# Reshaping a helical minibinder against a STAS domain

The target, a STAS domain-containing protein from a Gammaproteobacteria bacterium: MSGIDDADCISAMNSQLSEGAVTRAEIVRTGEARYQVSGDLVFATVPALLQKAAPLLAQSRVVTLDLAAVGHCDSAGLALLLEWVATGASVGQRISFLNIPEALVGIARLSNAESLLPTA

The starting design, a 68-residue minibinder: SKEEKKKELEKEFEFWVERAIRTQKRLIKFYNEKGDKGMTEEVIYAFFILFILMLIEFQKELKEIEKQ

Co-folded model of the target and the binder:
């Protein structure tokens, strides 16, 4: 346990976010096994989102990720969803997605990755 | 400066390629252990296309920085 780690993480996130031209990405718990993802899912935003999401998602064995509030997406967004699926597979979590944005559906279809994304 | 922006973009691109390779390996391992050859092949194909898309998006962003 160290009180310094939180301040250092916030400073690093702040520095990275000030460089981006895109908005931020956020994840919050909205229910017992429900989480809402919001903002843009692009190269600049996803690393911080992964760090924030890890302790939140570890709280549940069944995880439903609601993407209705997601805005702009690129291939990093698809990589993020697949990373969450892979992490869940490693630890025995069941990951499901709600309201996958049309932009990500398009990228998944182009990549033939739709079958890799569990939907609720 | 343009040079600093390009270096940051390169770092972001390298980060995502490295992470996507790890994700691919984990999914391949998962489906191989389940004996699901069909899903294993889908993972391999999907990530090859994903890497191509990442490269295209990276090159597009580099060109946008040069326009500034």
């Amino acid at each position: 346990m160290s009180g310094i780690d939180d301040a250092d993480c916030i400073s690093a996130m702040n520095s990275q976010l000030s460089e981006g031209a895109v908005t931020r990405a956020e994840i919050v718990r909205t229910g017992e096994a429900r989480y809402q993802v919001s903002g843009d899912l692009v190269f600049a935003t996803v690393p911080a989102l992964l760090q924030k999401a890890a302790p939140l998602l570890a709280q549940s064995r069944v995880v439903t990720l609601d993407l209705a509030a997601v805005g702009h997406c690129d291939s990093a967004g698809l990589a993020l969803l697949l990373e969450w699926v892979a992490t869940g597979a490693s630890v025995g979590q069941r990951i499901s997605f709600l309201n996958i944005p049309e932009a990500l559906v398009g990228i998944a279809r182009l990549s033939n990755a739709e079958s890799l994304l569990p939907t609720a | 400066s343009k040079e600093e922006k390009k270096k940051e973009l390169e770092k972001e691109f390298e980060f995502w390629v490295e992470r996507a390779i790890r994700t691919q390996k984990r999914l391949i391992k998962f489906y191989n252990e389940k004996g699901d050859k069909g899903m294993t092949e889908e993972v391999i194909y999907a990530f090859f296309i994903l890497f191509i898309l990442m490269l295209i998006e990276f090159q597009k962003e580099l060109k946008e920085i040069e326009k500034q």

The site was mostly helical. The binder's helix 1 ran from the target's loop residues F43 and A44, past P47, to the stretch from A76 to A89. Helix 2 lay against the target's D74 to L82 and L110 to L116.

Every structure and binding outcome here was computed, and none was measured. Each trial made one or more replacements in the parent sequence, meaning the best design up to that point, and was compared with it.

## Helix 1 and the surface around the target's E83

When E12W, R19N and T23H were applied in trial 1, predicted binding weakened sharply. In the parent, E12 had rested on the target's A44, while R19 formed a salt bridge and T23 a hydrogen bond with the target's E83. The variant had no reliable bound structure. A short asparagine cannot replace arginine's charge, and histidine may have crowded position 23, but no single replacement could be blamed.

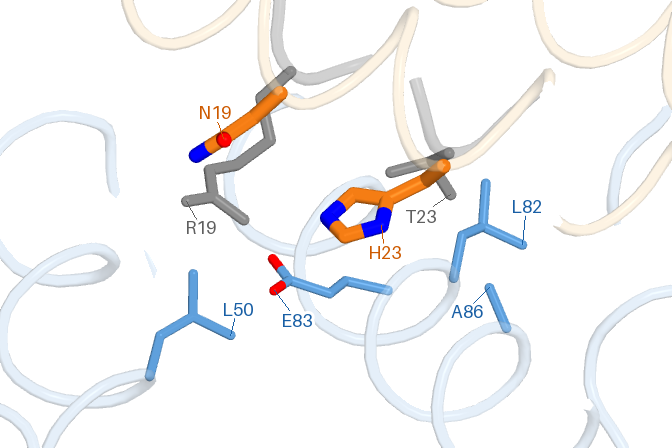
T23H and R19N near the target's L50, L82 and E83, with old side chains gray, new ones orange and target residues blue. These views use one predicted model apiece and draw its polar contacts as dashes; only those that persist from model to model count as bonds in the text.

Consider trial 2, with R26H, L27E and M39F, which greatly worsened predicted binding. R26 had paired with the target's E83 and hydrogen bonded to its T87, L27 had leaned on its A86, and M39 had only grazed its S115 and L116. No dependable complex emerged. Shortening the arginine while putting an acid against a nonpolar surface plausibly hurt, although the effects could not be separated.

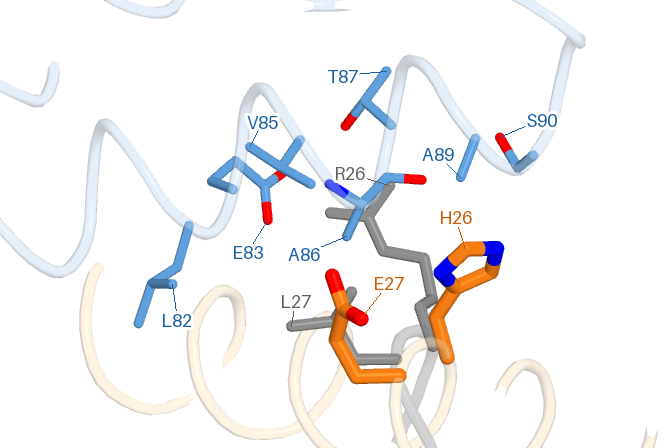
R26H and L27E beside the target's E83, A86 and T87.

Against the target, F30M made for a worse predicted binder in trial 3. Methionine still touched the target's A89, as phenylalanine had, but the nearby salt bridge from the binder's R26 to the target's E83 disappeared. The rigid ring may have steadied this end of helix 1 better than a flexible chain could.

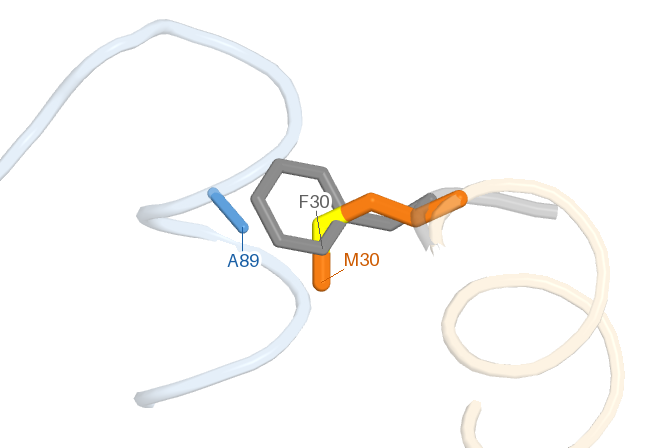
F30M next to the target's A89.

The complex bearing E12F, T23L and V43M, in trial 4, was predicted to be far looser than the parent's, and its geometry was uncertain. The original residues had touched the target's A44, its L82 and E83, and its L116, respectively. All the replacements added hydrophobic bulk, which helps only where there is room. As in trial 1, positions 12 and 23 grew together, leaving the cause open.

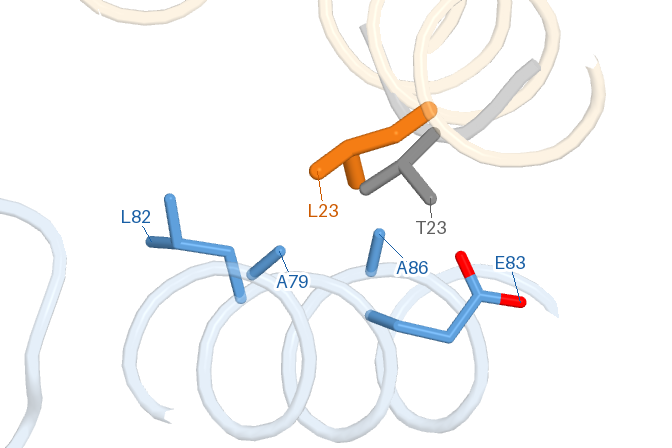
T23L facing the target's A79, L82, E83 and A86.

## Helix 2 along the target's S75 and S111

The I49K variant of trial 5 was expected to bind more avidly than the parent sequence. Lysine lay against the target's S111 just as isoleucine had, and on helix 1 the binder's F13 gained contact with the target's F43. Lysine favors helices and can pack with its stem while keeping its charge in water, which may have suited this polar spot. I49K was carried forward.

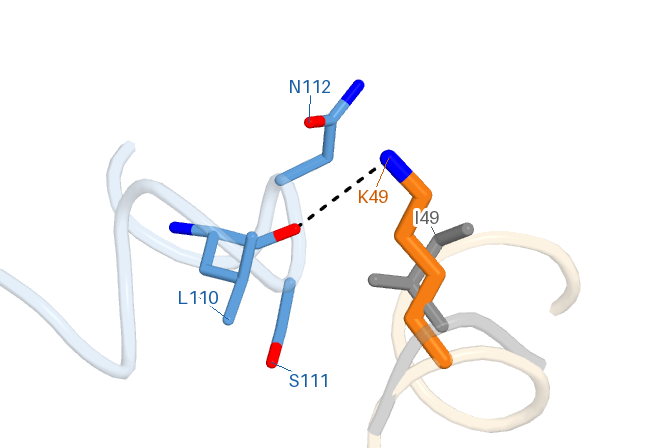
I49K beside the target's L110, S111 and N112.

When L53T was applied in trial 6, modelled binding weakened. In the new parent, L53 only brushed the target's S75, I107, L110 and S111, whereas threonine settled against S75 alone. Leucine's loose hydrophobic cover may have been worth more than that closer contact, and threonine is also a poorer helix former.

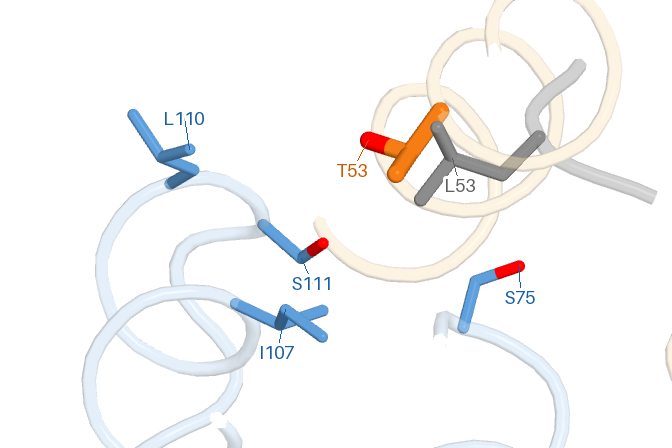
L53T among the target's S75, I107, L110 and S111.

Trial 7 brought E57S, which greatly worsened predicted binding. E57 sat close to the target's D74, a like charge, but it also hydrogen bonded to the backbone and side chain of the target's S75. Serine removed the repulsion and lost those bonds, touching the target's F43 instead. The bonds were apparently worth the electrostatic cost.

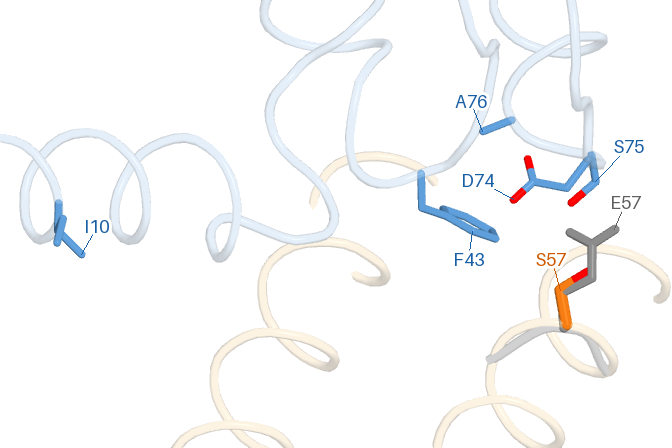
E57S near the target's F43, D74 and S75.

K49P made for a worse predicted binder in trial 8. Proline kept the contact with the target's S111, but the binder's F13 left the target's F43 and its Y45 left the target's N112. New contacts from R26 to the target's T87 and S90 did not compensate. Proline lacks a backbone amide hydrogen and may have distorted helix 2.

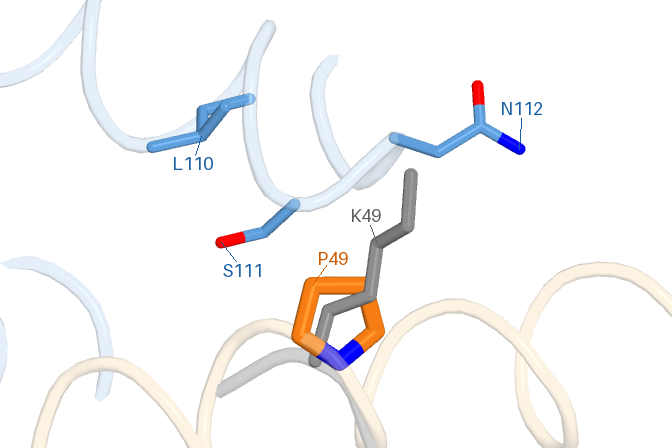
K49P beside the target's L110, S111 and N112.

With E57P, in trial 9, the complex was likely far looser than with the parent sequence. Proline made only glancing contact with the target's S75, and the glutamate's hydrogen bonds were gone. That loss was shared with the serine variant, pointing again to the bonds, though helix strain could have added to it.

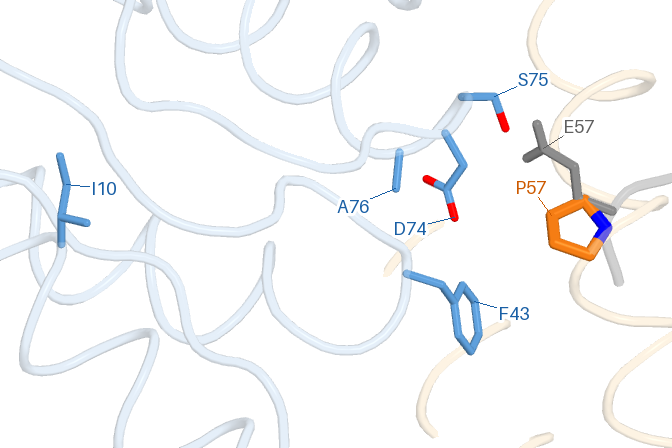
E57P near the target's D74, S75 and A76.

## Helix 2 from the target's N112 loop to D74

The A46L variant of trial 10 was expected to bind far less avidly than the parent. The binder's A46 had fitted against the target's A113, and with leucine no trustworthy complex was found. Facing alanines let helices approach closely, so a larger side chain probably held them apart.

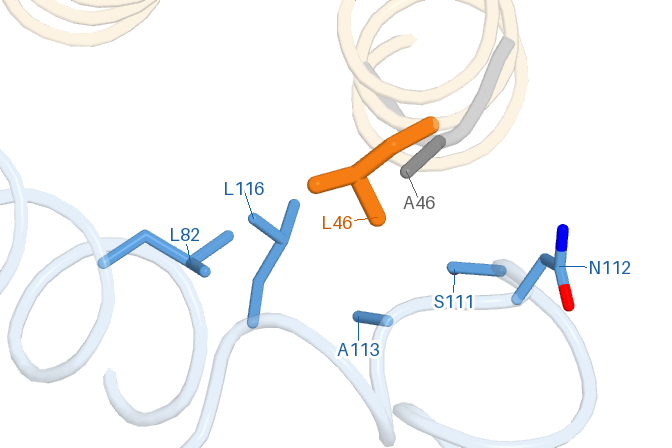
A46L facing the target's L82, A113 and L116.

When E42Y was applied in trial 11, predicted binding fell steeply. Glutamate had hydrogen bonded to the target's S115. Tyrosine bonded to the backbone of the target's N112 and S115 and lay against both, as well as its L116, while the binder's distant F13 lost the target's F43. The richer local contacts did not explain the outcome.

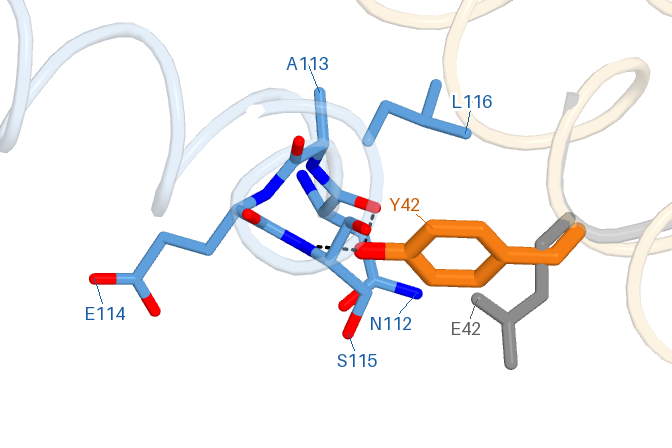
E42Y beside the target's N112, S115 and L116.

Consider trial 12 and the binder's L50I, which greatly worsened predicted binding. Leucine had nestled against the target's S75, L78 and A79, but the isoleucine variant could not be placed with confidence. The residues are isomers, and isoleucine branches closer to the backbone, so shape probably mattered here as well as hydrophobicity.

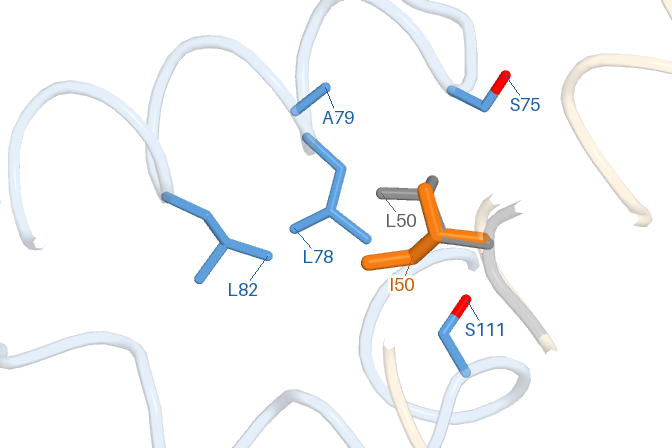
The binder's L50I against the target's S75, L78 and A79.

A46R made for a far worse predicted binder in trial 13. The snug fit of alanine on the target's A113 again gave way to an uncertain complex. Since a hydrophobic residue and a charged one both fared badly here, size was the likely common problem.

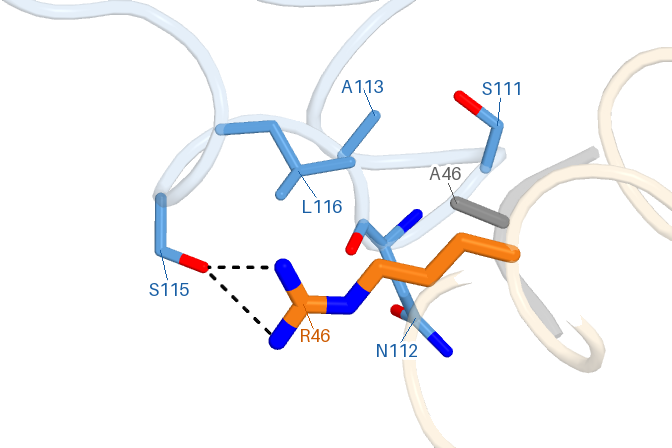
A46R near the target's S111, A113 and L116.

The complex bearing Y45F, in trial 14, was likely no different in strength from the parent's. Either ring rested on the target's N112, suggesting that the tyrosine hydroxyl contributed little. The parent kept Y45.

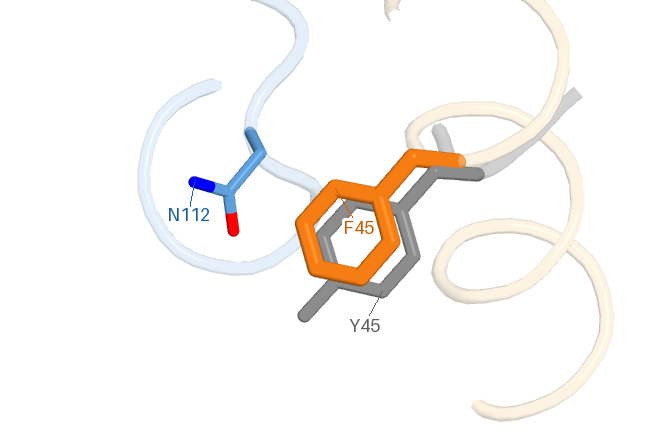
Y45F against the target's N112.

The M39L, E57K and K60N variant of trial 15 was expected to bind far less avidly. Position 39 remained at the fringe of the site, and position 60 had no lasting target contact either way. K57 formed a salt bridge with the target's D74 but gave up the hydrogen bonds to its S75. The binder also shifted, parting F13 from the target's F43 and breaking R26's bond to its T87. The lysine was not tested alone, but the result fitted the other losses of the S75 bonds.

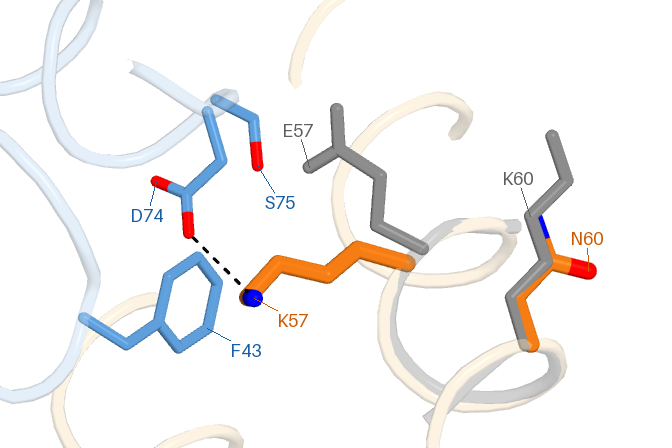
E57K and K60N near the target's F43, D74 and S75, with the old binder laid onto the new pose.

## Both helices around the target's F43 and L82

When T23A was applied in trial 16, predicted binding strengthened. Threonine had pressed on the target's L82 and E83 and hydrogen bonded to E83. Alanine only skimmed those residues and A86, while the binder's F15 gained contact with the target's L50. A small, helix-favoring residue may have let helix 1 settle better, consistent with the poor showing of variants containing histidine or leucine here. T23A joined I49K in the parent sequence.

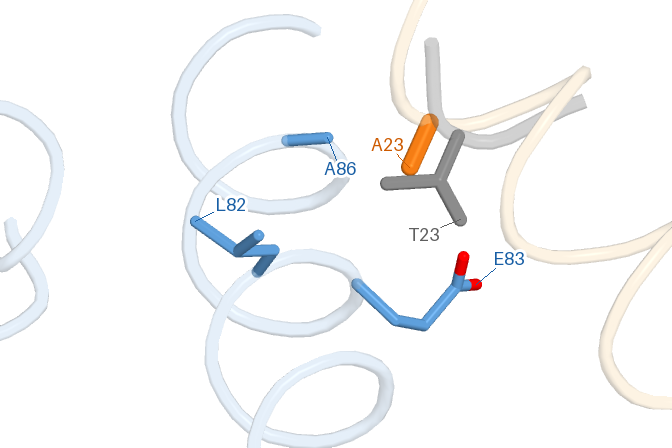
T23A facing the target's L82, E83 and A86.

Trial 17 applied A46L to this new parent, and it greatly worsened predicted binding. Once again, replacing the alanine that sat on the target's A113 left no credible bound arrangement. Trimming position 23 had apparently made no room at position 46.

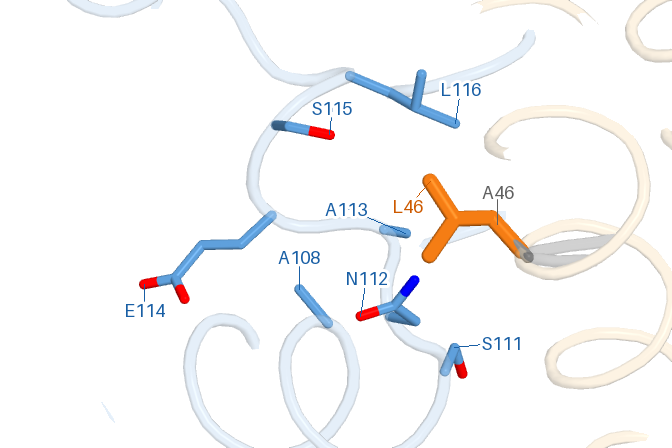
A46L near the target's S111, A113 and L116, with the variant laid onto the earlier design's pose.

Against the target, W16L, R19M and E57D together made for a far better predicted binder in trial 18. L16 kept tryptophan's contacts with the target's F43, V46, P47 and A76, but no longer reached A79 or L80. M19 traded arginine's salt bridge with the target's E83 for packing on its L50, A79 and E83. D57 preserved the hydrogen bonds to the target's S75 and touched its F43, while staying near D74.

Elsewhere, the binder's F58 took over from M54 on the target's F43, and L27 reached its V85. A smaller residue at 16 and a nonpolar one at 19 may have fitted this largely hydrophobic patch better, but the credit belonged to the set. All three replacements were carried forward.

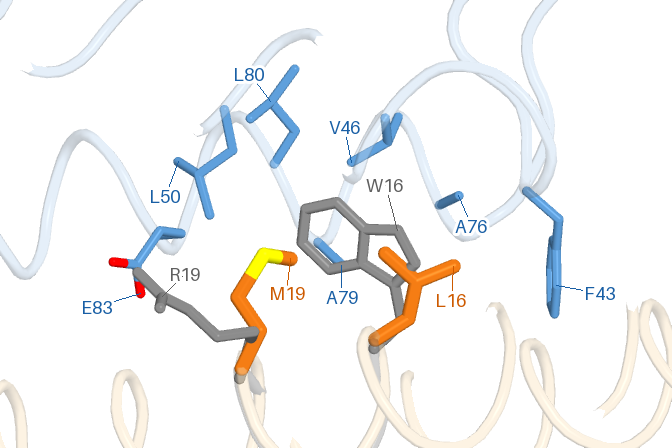
W16L and R19M among the target's F43, V46, L50, A79 and E83.

With L16A, in trial 19, the complex was likely about as tight as with the parent sequence. Of leucine's partners, alanine kept only the target's F43. However, the binder's M19 spread onto the target's V46 and L80, and the backbone of L53 hydrogen bonded to its S75, perhaps making up the loss. The parent kept L16.

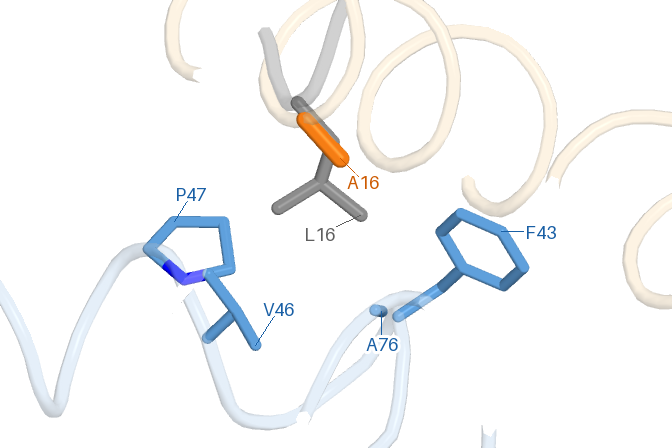
L16A near the target's F43, V46, P47 and A76.

## The interface as a whole

The best design came from trial 18 and carried W16L, R19M, T23A, I49K and E57D. It was predicted to bind far better than the starting design, with a confidently modelled interface.

Its sequence: SKEEKKKELEKEFEFLVEMAIRAQKRLIKFYNEKGDKGMTEEVIYAFFKLFILMLIDFQKELKEIEKQ

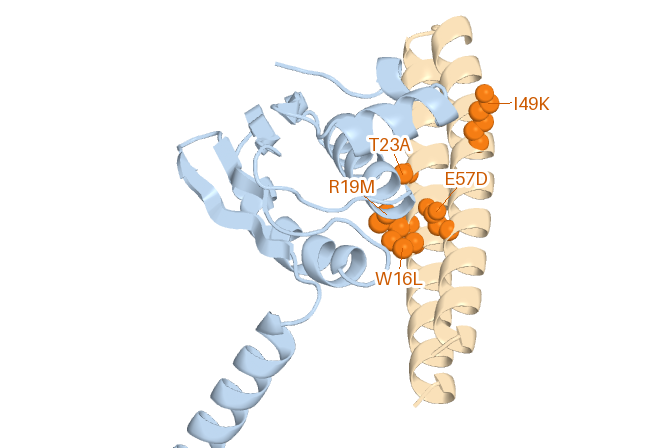
The final complex, with the target pale blue, the binder pale orange and the side chains at W16L, R19M, T23A, I49K and E57D as orange spheres.

On helix 1, the predictions favored nonpolar cover for the target's F43, P47, L50 and A79, supplied by the binder's F13, F15, L16 and M19, with help from F58 on helix 2. Position 16 did not need to be large, and position 23 did best as alanine. Phenylalanine was preferred to methionine at 30. R26 and L27 held the surface around the target's E83 and A86, though neither was tested alone.

On helix 2, the predictions favored alanine at 46 against the target's A113, leucine at 50 against its L78 and A79, and leucine at 53. Glutamate suited 42, either aromatic ring served at 45, and lysine suited 49, where it also hydrogen bonded to the target's N112 in the final model. Position 57 did best with an acid able to hydrogen bond to the target's S75, despite the neighboring D74.

The computed results argued against bulk at 46, tyrosine at 42, isoleucine at 50, proline within helix 2, and giving up the S75 bonds to relieve a charge clash. Overall, they favored side chains that fitted the available space, even when a larger one offered more contacts.